User: What surface does this nanobody cover on its target, a DUF4446 domain-containing protein from Armatimonadota?

Target sequence: MEQKLAELEGRSTRLENALAVSKRHLGLVRYDAFDDVGGNQSFTMAVYDDAGNGAVLTSIIGRTDCRVYCKPLVNGRSERDLSQEEQRAIREAKAAGPKPILSPE

Starting nanobody: DVQLQASGGGSVQAGGSLRLSCVASQNISNIFIVGWYRQVPGSQRERVALIIYDIIEYAGSVEGRFTISRDNAKNSIYLQMNNLKPEDSAVYYCRAGSSTSYWGQGTQVTVSS

Predicted complex (target, then binder):
């Protein structure tokens, strides 16, 4: 009994430590960056762990090209100023808990 | 919402220069696409010069002659146009934004031979 409890406590601690560094915060903002391209295929996405370590990615779809920009996040901060879309994606990533994936209606 | 006021257009002879200014009604430092477009009547609006984050792009027809810049402290976007040609005659519009776009009202540039 006492050996099993200690084993479970150790496993729980390892799981908590693993969760703390997991990139479990994801925010996504989709849009059209150019007026000659539709479909909301451009996006800004933030992905980071509980300590705010991760990255913010922006993909911009043009008529003939796609451009990708990446900013690292360290402790929730970027070395470069964040755009309003990057700030929004970071806020969306911070929102509590997973949302239902079933039909919203 | 951001309002953009474009100015600096006018008439100039070929080979001349003009500097366009676009002033935003509020801070635009967090807007990652800014630029200038132009339109000739009967044609689609075309990109002239863009700043996307810290990367600058020019249309091939103006590269080497036009210089775009932004001054976030003054909420302003500029287009320095040198060695102007009659083909550059158009209404010039400034733009700020990406997920939401804000447009200036346009300023006429006329280049005579």
């Amino acid at each position: 009994m006492e050996q099993k409890l200690a084993e479970l406590e150790g496993r729980s601690t390892r799981l908590e430590n693993a969760l703390a560094v997991s990139k479990r915060h994801l925010g996504l903002v989709r849009y059209d960056a150019f007026d000659d391209v539709g479909g909301n295929q451009s996006f800004t996405m933030a992905v980071y762990d509980d300590a705010g370590n991760g990255a913010v990615l922006t993909s911009i779809i043009g008529r003939t090209d796609c451009r990708v920009y990446c900013k690292p996040l360290v402790n929730g901060r970027s070395e470069r100023d964040l755009s309003q879309e990057e700030q929004r994606a970071i806020r969306e990533a911070k929102a509590a808990g997973p949302k239902p994936i079933l039909s919203p209606e | 919402d951001v309002q953009l006021q474009a100015s600096g257009g006018g008439s100039v002879q070929a080979g001349g220069s003009l500097r366009l200014s676009c002033v935003a009604s509020q801070n635009i430092s967090n807007i990652f696409i800014v630029g200038w477009y132009r339109q000739v009547p009967g044609s689609q609006r075309e990109r002239v010069a863009l700043i996307i984050y810290d990367i600058i792009e020019y249309a091939g027809s103006v590269e080497g002659r036009f210089t775009i810049s932004r001054d976030n402290a003054k909420n302003s976007i500029y287009l320095q146009m040198n060695n102007l040609k009659p083909e550059d005659s158009a209404v010039y519009y400034c733009r700020a934004g990406s997920s939401t776009s804000y447009w200036g009202q346009g300023t006429q540039v006329t280049v005579s031979s």

Expert: It covers several strands, neighbouring loops and the start of a helix. The target offers hydrophobic and aromatic side chains (Y31, F34, I60, Y69) alongside charged ones (R67, R80, E85, E86). Numbering is sequential along each chain, not by an antibody scheme. All structures and binding effects here are computed, reflecting a prediction model's assessment of the interface rather than measurements.

User: What does Y53H do? The binder's Y53, in CDR2, hydrogen-bonds to target T58 and E86 and lies against Y69 and K71.

Expert: It ranks about level with the start, which remains the running best. Histidine keeps only the contact with target Y69, so the tyrosine's hydrogen bonds seem dispensable here.

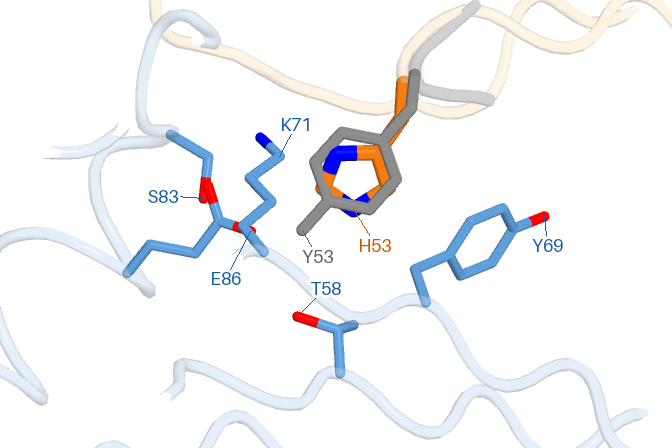
Y53H near target T58, Y69 and E86, with the old side chain gray, the new one orange and target residues blue. Throughout, dashed lines are the polar contacts of just the one model drawn; some don't hold up in repeat predictions, and the text doesn't count them.

User: And N30Q+S99I? In CDR1, N30 touches target S83 and pairs backbones with Q84. In CDR3, S99 touches target Y31 and hydrogen-bonds to E85.

Expert: Predicted affinity is essentially unchanged, so neither mutation is kept. Q30 retains the backbone pairing and bonds to target Q87, while I99 trades its hydrogen bonds for packing that extends to target V29. Gains and losses may cancel.

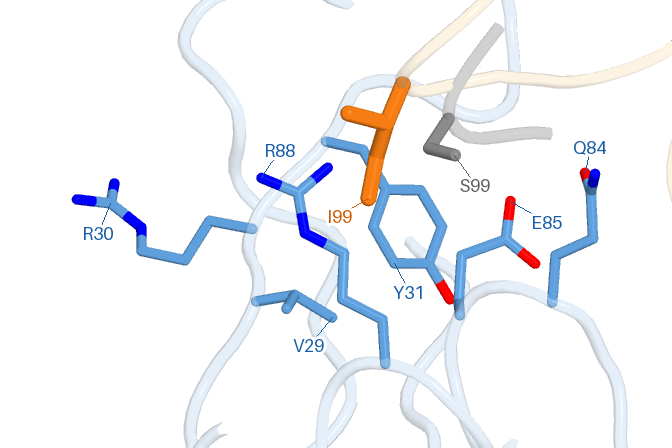
S99I beside target V29, Y31 and E85.

User: What about I33M+I55T? I33, in CDR1, only grazes target A33 and I60, and I55, in CDR2, rests on target Y69.

Expert: This variant comes out ahead in the prediction and becomes the running best. The longer, flexible M33 settles against target A33 and F34, and T55 adds a hydrogen bond to Y69. Binder Y53 also gains one to target S83. Either mutation could be responsible.

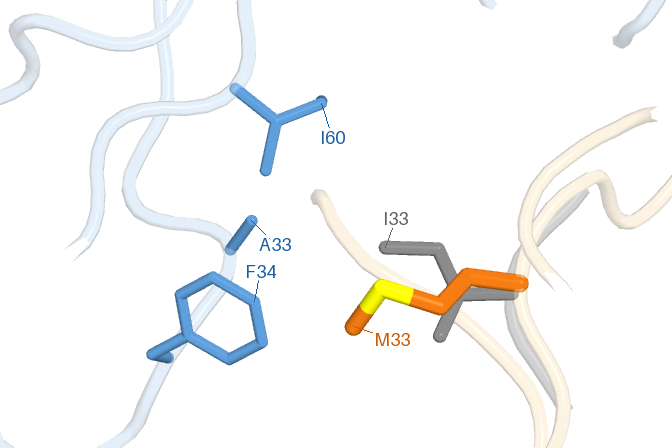
I33M with target A33, F34 and I60.

User: How does F32Y+T55I fare? F32, in CDR1, contacts target Y31, I60, S83 and E85, and T55 has that bond to Y69.

Expert: It is less likely to bind, by the model, and is dropped. Binder Y32 hydrogen-bonds to target Y31, but I55 cannot bond to Y69, and the binder's Y53 and S98 lose bonds to target S83 and E85. Those losses may outweigh the gain, though the mutations cannot be separated.

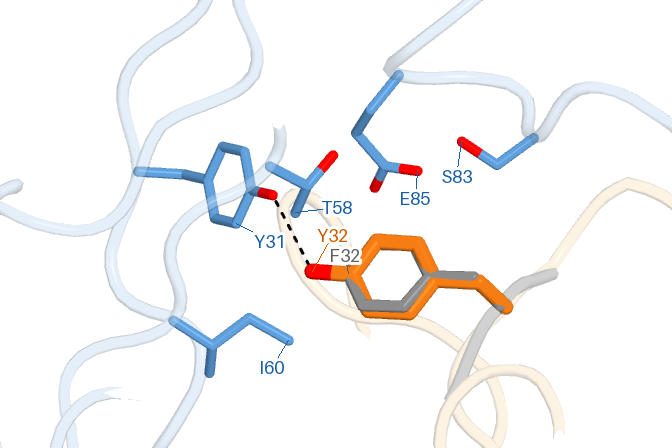
F32Y among target Y31, I60, S83 and E85.

User: What happens with I52W? This CDR2 isoleucine leans on target Y69.

Expert: It ranks far lower, and the model cannot place the binder with confidence. There are no reliable contacts to read, but tryptophan may be too bulky for this spot.

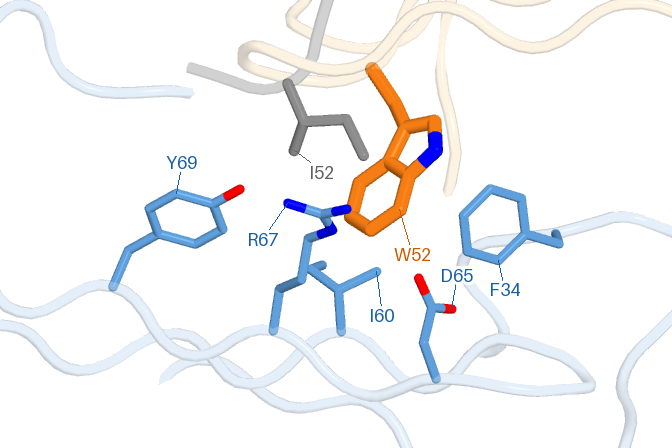
I52W near target I60, R67 and Y69.

User: And F32K+Y53I? F32 sits against target Y31, I60, S83 and E85, while Y53 bonds to target T58, S83 and E86.

Expert: Predicted affinity decreases sharply, again with no dependable binding arrangement. Two rings disappear together, one replaced by a charge, which plausibly disrupts the packing. Neither mutation can be blamed alone.

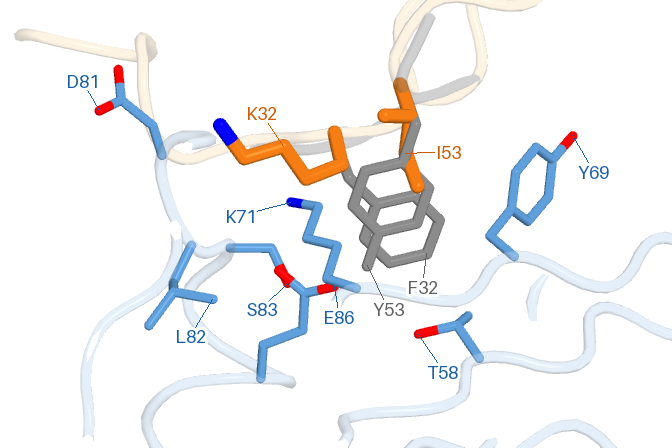
F32K+Y53I laid onto the earlier design's pose, near target T58, Y69, S83 and E86.

User: What does S29R do? This CDR1 serine has no consistent contact with the target.

Expert: The variant is superior by the score and becomes the running best. Arginine reaches target D81 and forms a salt bridge, and binder N30 gains a hydrogen bond to the backbone of target L82. A long, positive side chain probably helps by engaging an acid that serine cannot reach.

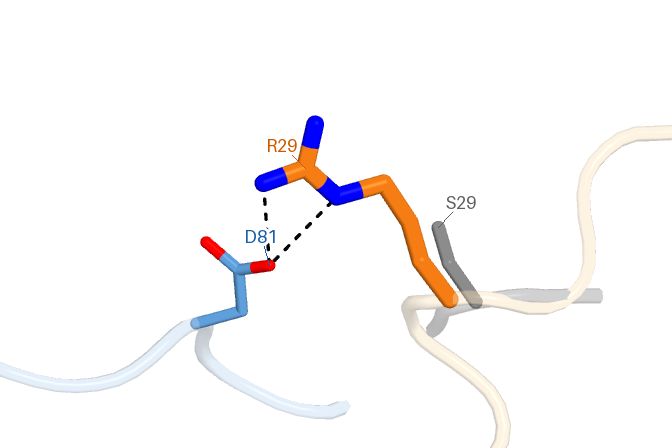
S29R beside target D81.

User: How about F32W, where phenylalanine still touches target Y31, I60, S83 and E85?

Expert: It comes out behind in the prediction. Tryptophan touches target A33, I60 and S83 and bonds to E85, but binder L50 loses target F34 and binder Y53 loses its bond to E86. The larger ring may nudge its neighbours out of position.

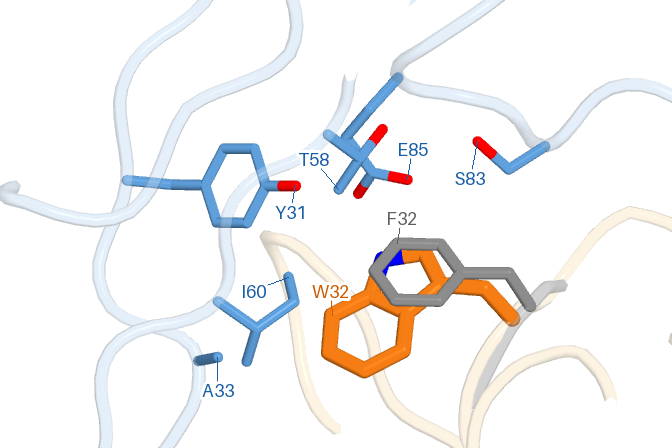
F32W with target A33, I60, S83 and E85.

User: And I52E, replacing the isoleucine that lies by target Y69?

Expert: It is much less likely to bind, by the model, and its placement is uncertain. Although target R67 is nearby, partly burying a charge in place of a hydrophobic side chain probably costs too much.

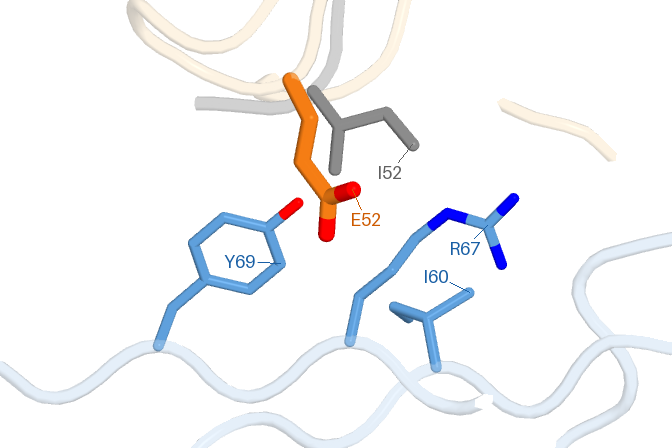
I52E laid onto the earlier design's pose, near target I60, R67 and Y69.

User: What about S98I? This CDR3 serine only brushes target Y31, D32, A33, I60 and E85.

Expert: Predicted affinity increases, making this the running best. I98 nestles against target Y31, I60 and E85, apparently filling a partly hydrophobic patch. Binder F32 gives up those same residues and now meets target D81 and L82, while binder I52 gains target I60.

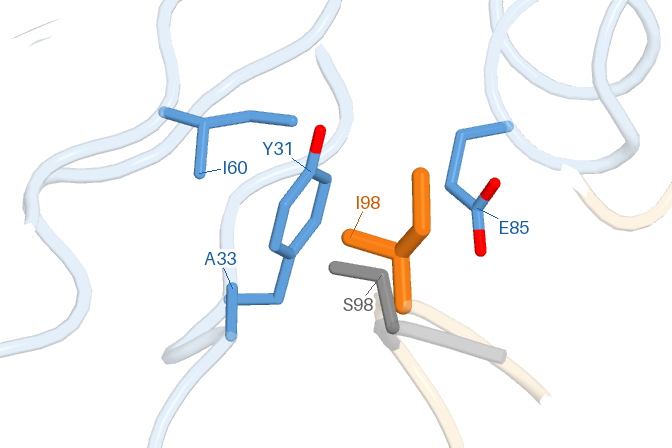
S98I against target Y31, I60 and E85.

User: How does I52A compare, with I52 now resting on target I60 and R67?

Expert: It ranks lower. Alanine makes a backbone hydrogen bond to target Y69 but loses the packing. Together with tryptophan and glutamate, this suggests the position needs a medium-sized hydrophobic side chain.

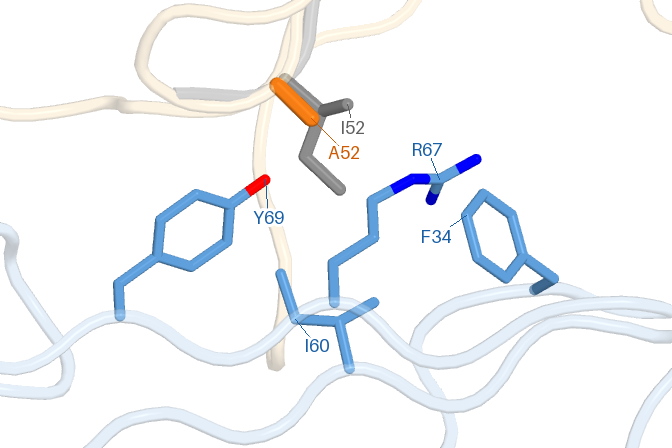
I52A near target I60, R67 and Y69.

User: And R29Y+I98K? R29 has the salt bridge to target D81, and I98 covers target Y31, I60 and E85.

Expert: The pair is far inferior by the score. Y29 touches target D81 without a salt bridge, and K98 loses target I60 while forming no salt bridge to E85. Removing one charge pair and putting a charge on a hydrophobic patch could both contribute.

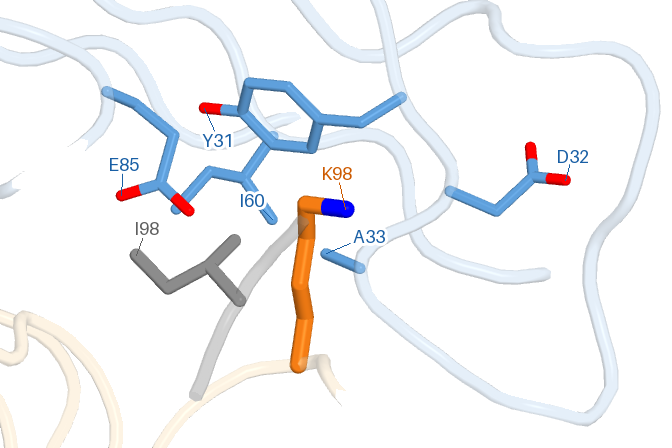
I98K among target Y31, A33, I60 and E85.

User: What does S99G do? Serine touches target Y31 and bonds to E85 through both backbone and side chain.

Expert: Predicted affinity decreases. Only the backbone bond survives, and binder I98 loses target I60 while binder D54 loses its salt bridge to target R80. Since the variant carrying isoleucine here holds level, lost packing or a floppier loop is a likelier cause than the missing hydroxyl.

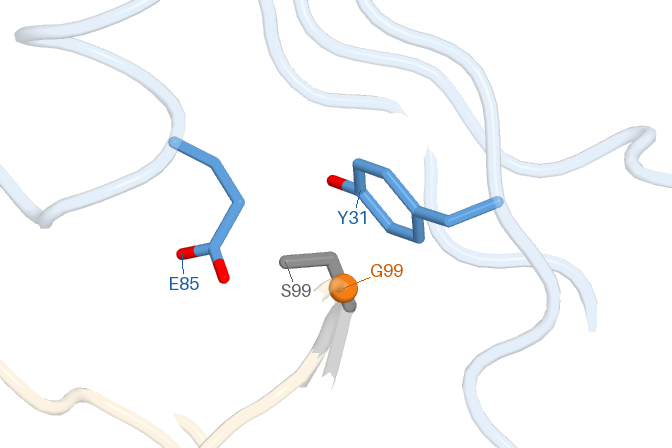
S99G beside target Y31 and E85.

User: How about F32H, now that F32 lies against target D81, L82 and S83?

Expert: The prediction shows a near tie, so F32 stays. Histidine still touches target D81 and S83, and hydrogen-bonds to K71 and the D81 backbone. These bonds may offset the packing lost here and at binder N30 and I52.

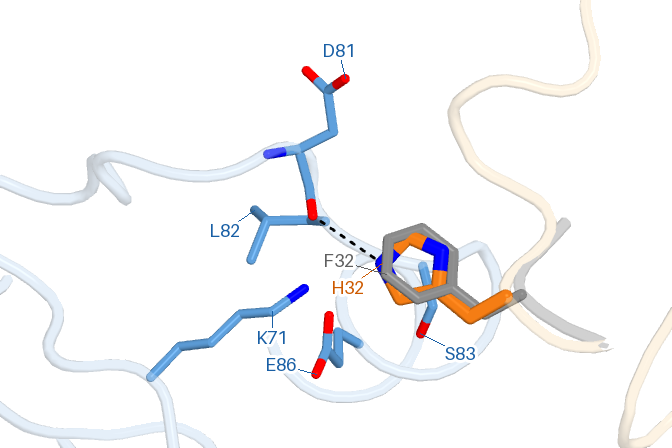
F32H with target K71, D81, L82 and S83.

User: And F32L+M33L? F32 has those same partners, and M33 contacts target A33 and F34.

Expert: This variant comes out behind in the prediction. Binder L32 keeps only target S83, and binder L33 only F34. Hydrophobicity alone seems insufficient without the right shape, though each leucine's share is unknown.

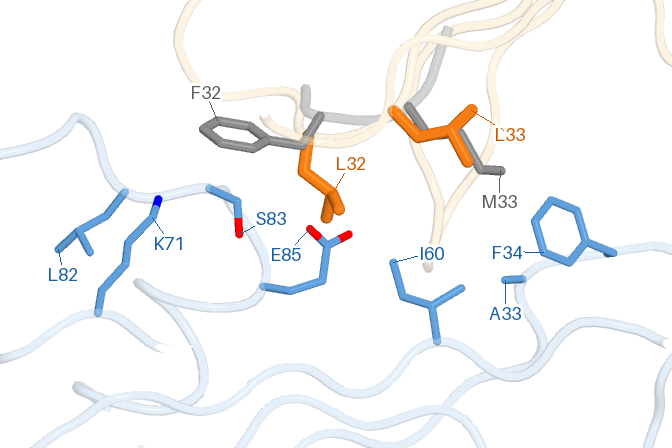
F32L+M33L near target A33, F34, L82 and S83.

User: What about R29H+N30H? R29 pairs with target D81, and N30 touches S83 and bonds to the backbones of target L82 and Q84.

Expert: The ranking hardly moves, and the running best stands. H29 hydrogen-bonds to target D81, while H30 keeps both backbone bonds and meets target Q87. A hydrogen bond may substitute for the salt bridge, or H30 may compensate.

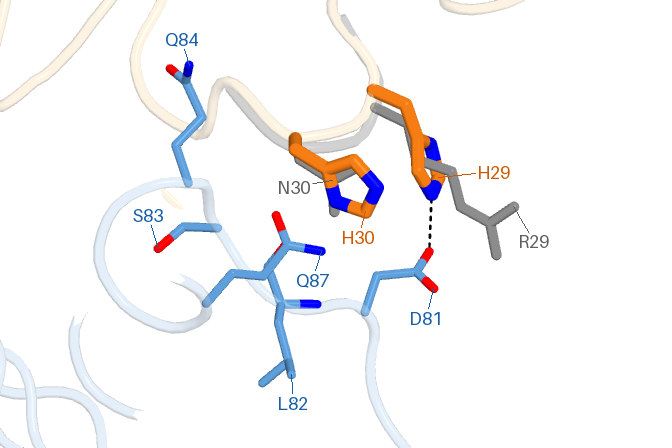
R29H+N30H along target D81, L82, Q84 and Q87.

User: What does F32K do by itself, replacing the ring against target D81, L82 and S83?

Expert: It is inferior by the score. Lysine bonds to the backbone of target D81 but forms no salt bridge and loses L82. Its contacts resemble histidine's, so they explain little, though a compact ring may fit better than a flexible chain.

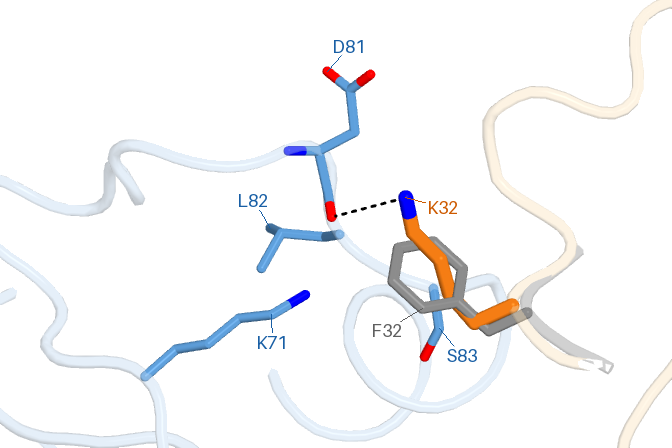
F32K near target K71, D81, L82 and S83.

User: And Y53V? Y53 bonds to target T58 and E86 and lies against Y69.

Expert: It ranks far lower, and the binder adopts a different pose, with V53 against target Q87 and I90. Histidine is tolerated here while valine and the variant with isoleucine do badly, suggesting that a flat ring against target Y69 helps set the orientation.

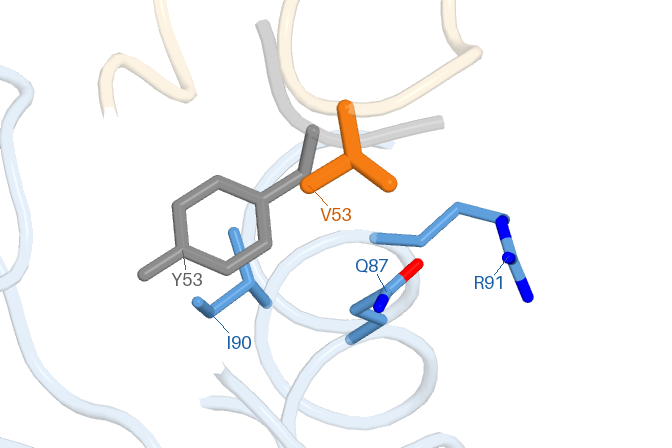
Y53V near target Q87, I90 and R91, with the old binder laid onto the new pose.

User: Which design is best overall?

Expert: The one carrying S29R+I33M+I55T+S98I. It ranks far higher than the start and has a confidently predicted interface, though real binding is unknown.

Its sequence: DVQLQASGGGSVQAGGSLRLSCVASQNIRNIFMVGWYRQVPGSQRERVALIIYDTIEYAGSVEGRFTISRDNAKNSIYLQMNNLKPEDSAVYYCRAGISTSYWGQGTQVTVSS

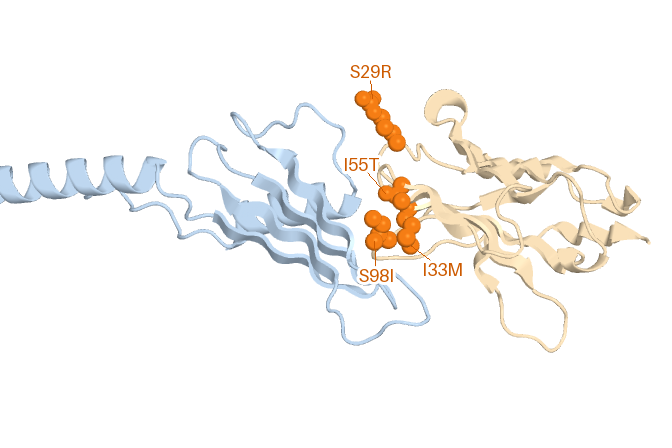
The final complex, with the target pale blue, the binder pale orange and side chains that differ from the start as orange spheres.

User: What does this target want from a binder?

Expert: The predictions favor hydrophobic packing bordered by polar contacts. On the binder, that means isoleucine at 98 against target Y31 and I60, isoleucine at 52 against I60 and R67, and a ring at 53 against Y69. Position 32 suits phenylalanine or histidine, and 99 needs a side chain against target Y31 and E85. M33, on target A33 and F34, and T55 are supported only as a pair.

Around these, the predictions favor arginine at 29 for target D81. The best design also keeps backbone pairing from binder N30 to target Q84, and salt bridges from binder D54 and E57 to target R80 and R67, although mutations do not probe these last two directly.

The model disfavors a bulky, tiny or acidic residue at 52, tryptophan or lysine at 32, glycine at 99, and a branched aliphatic side chain in place of the ring at 53.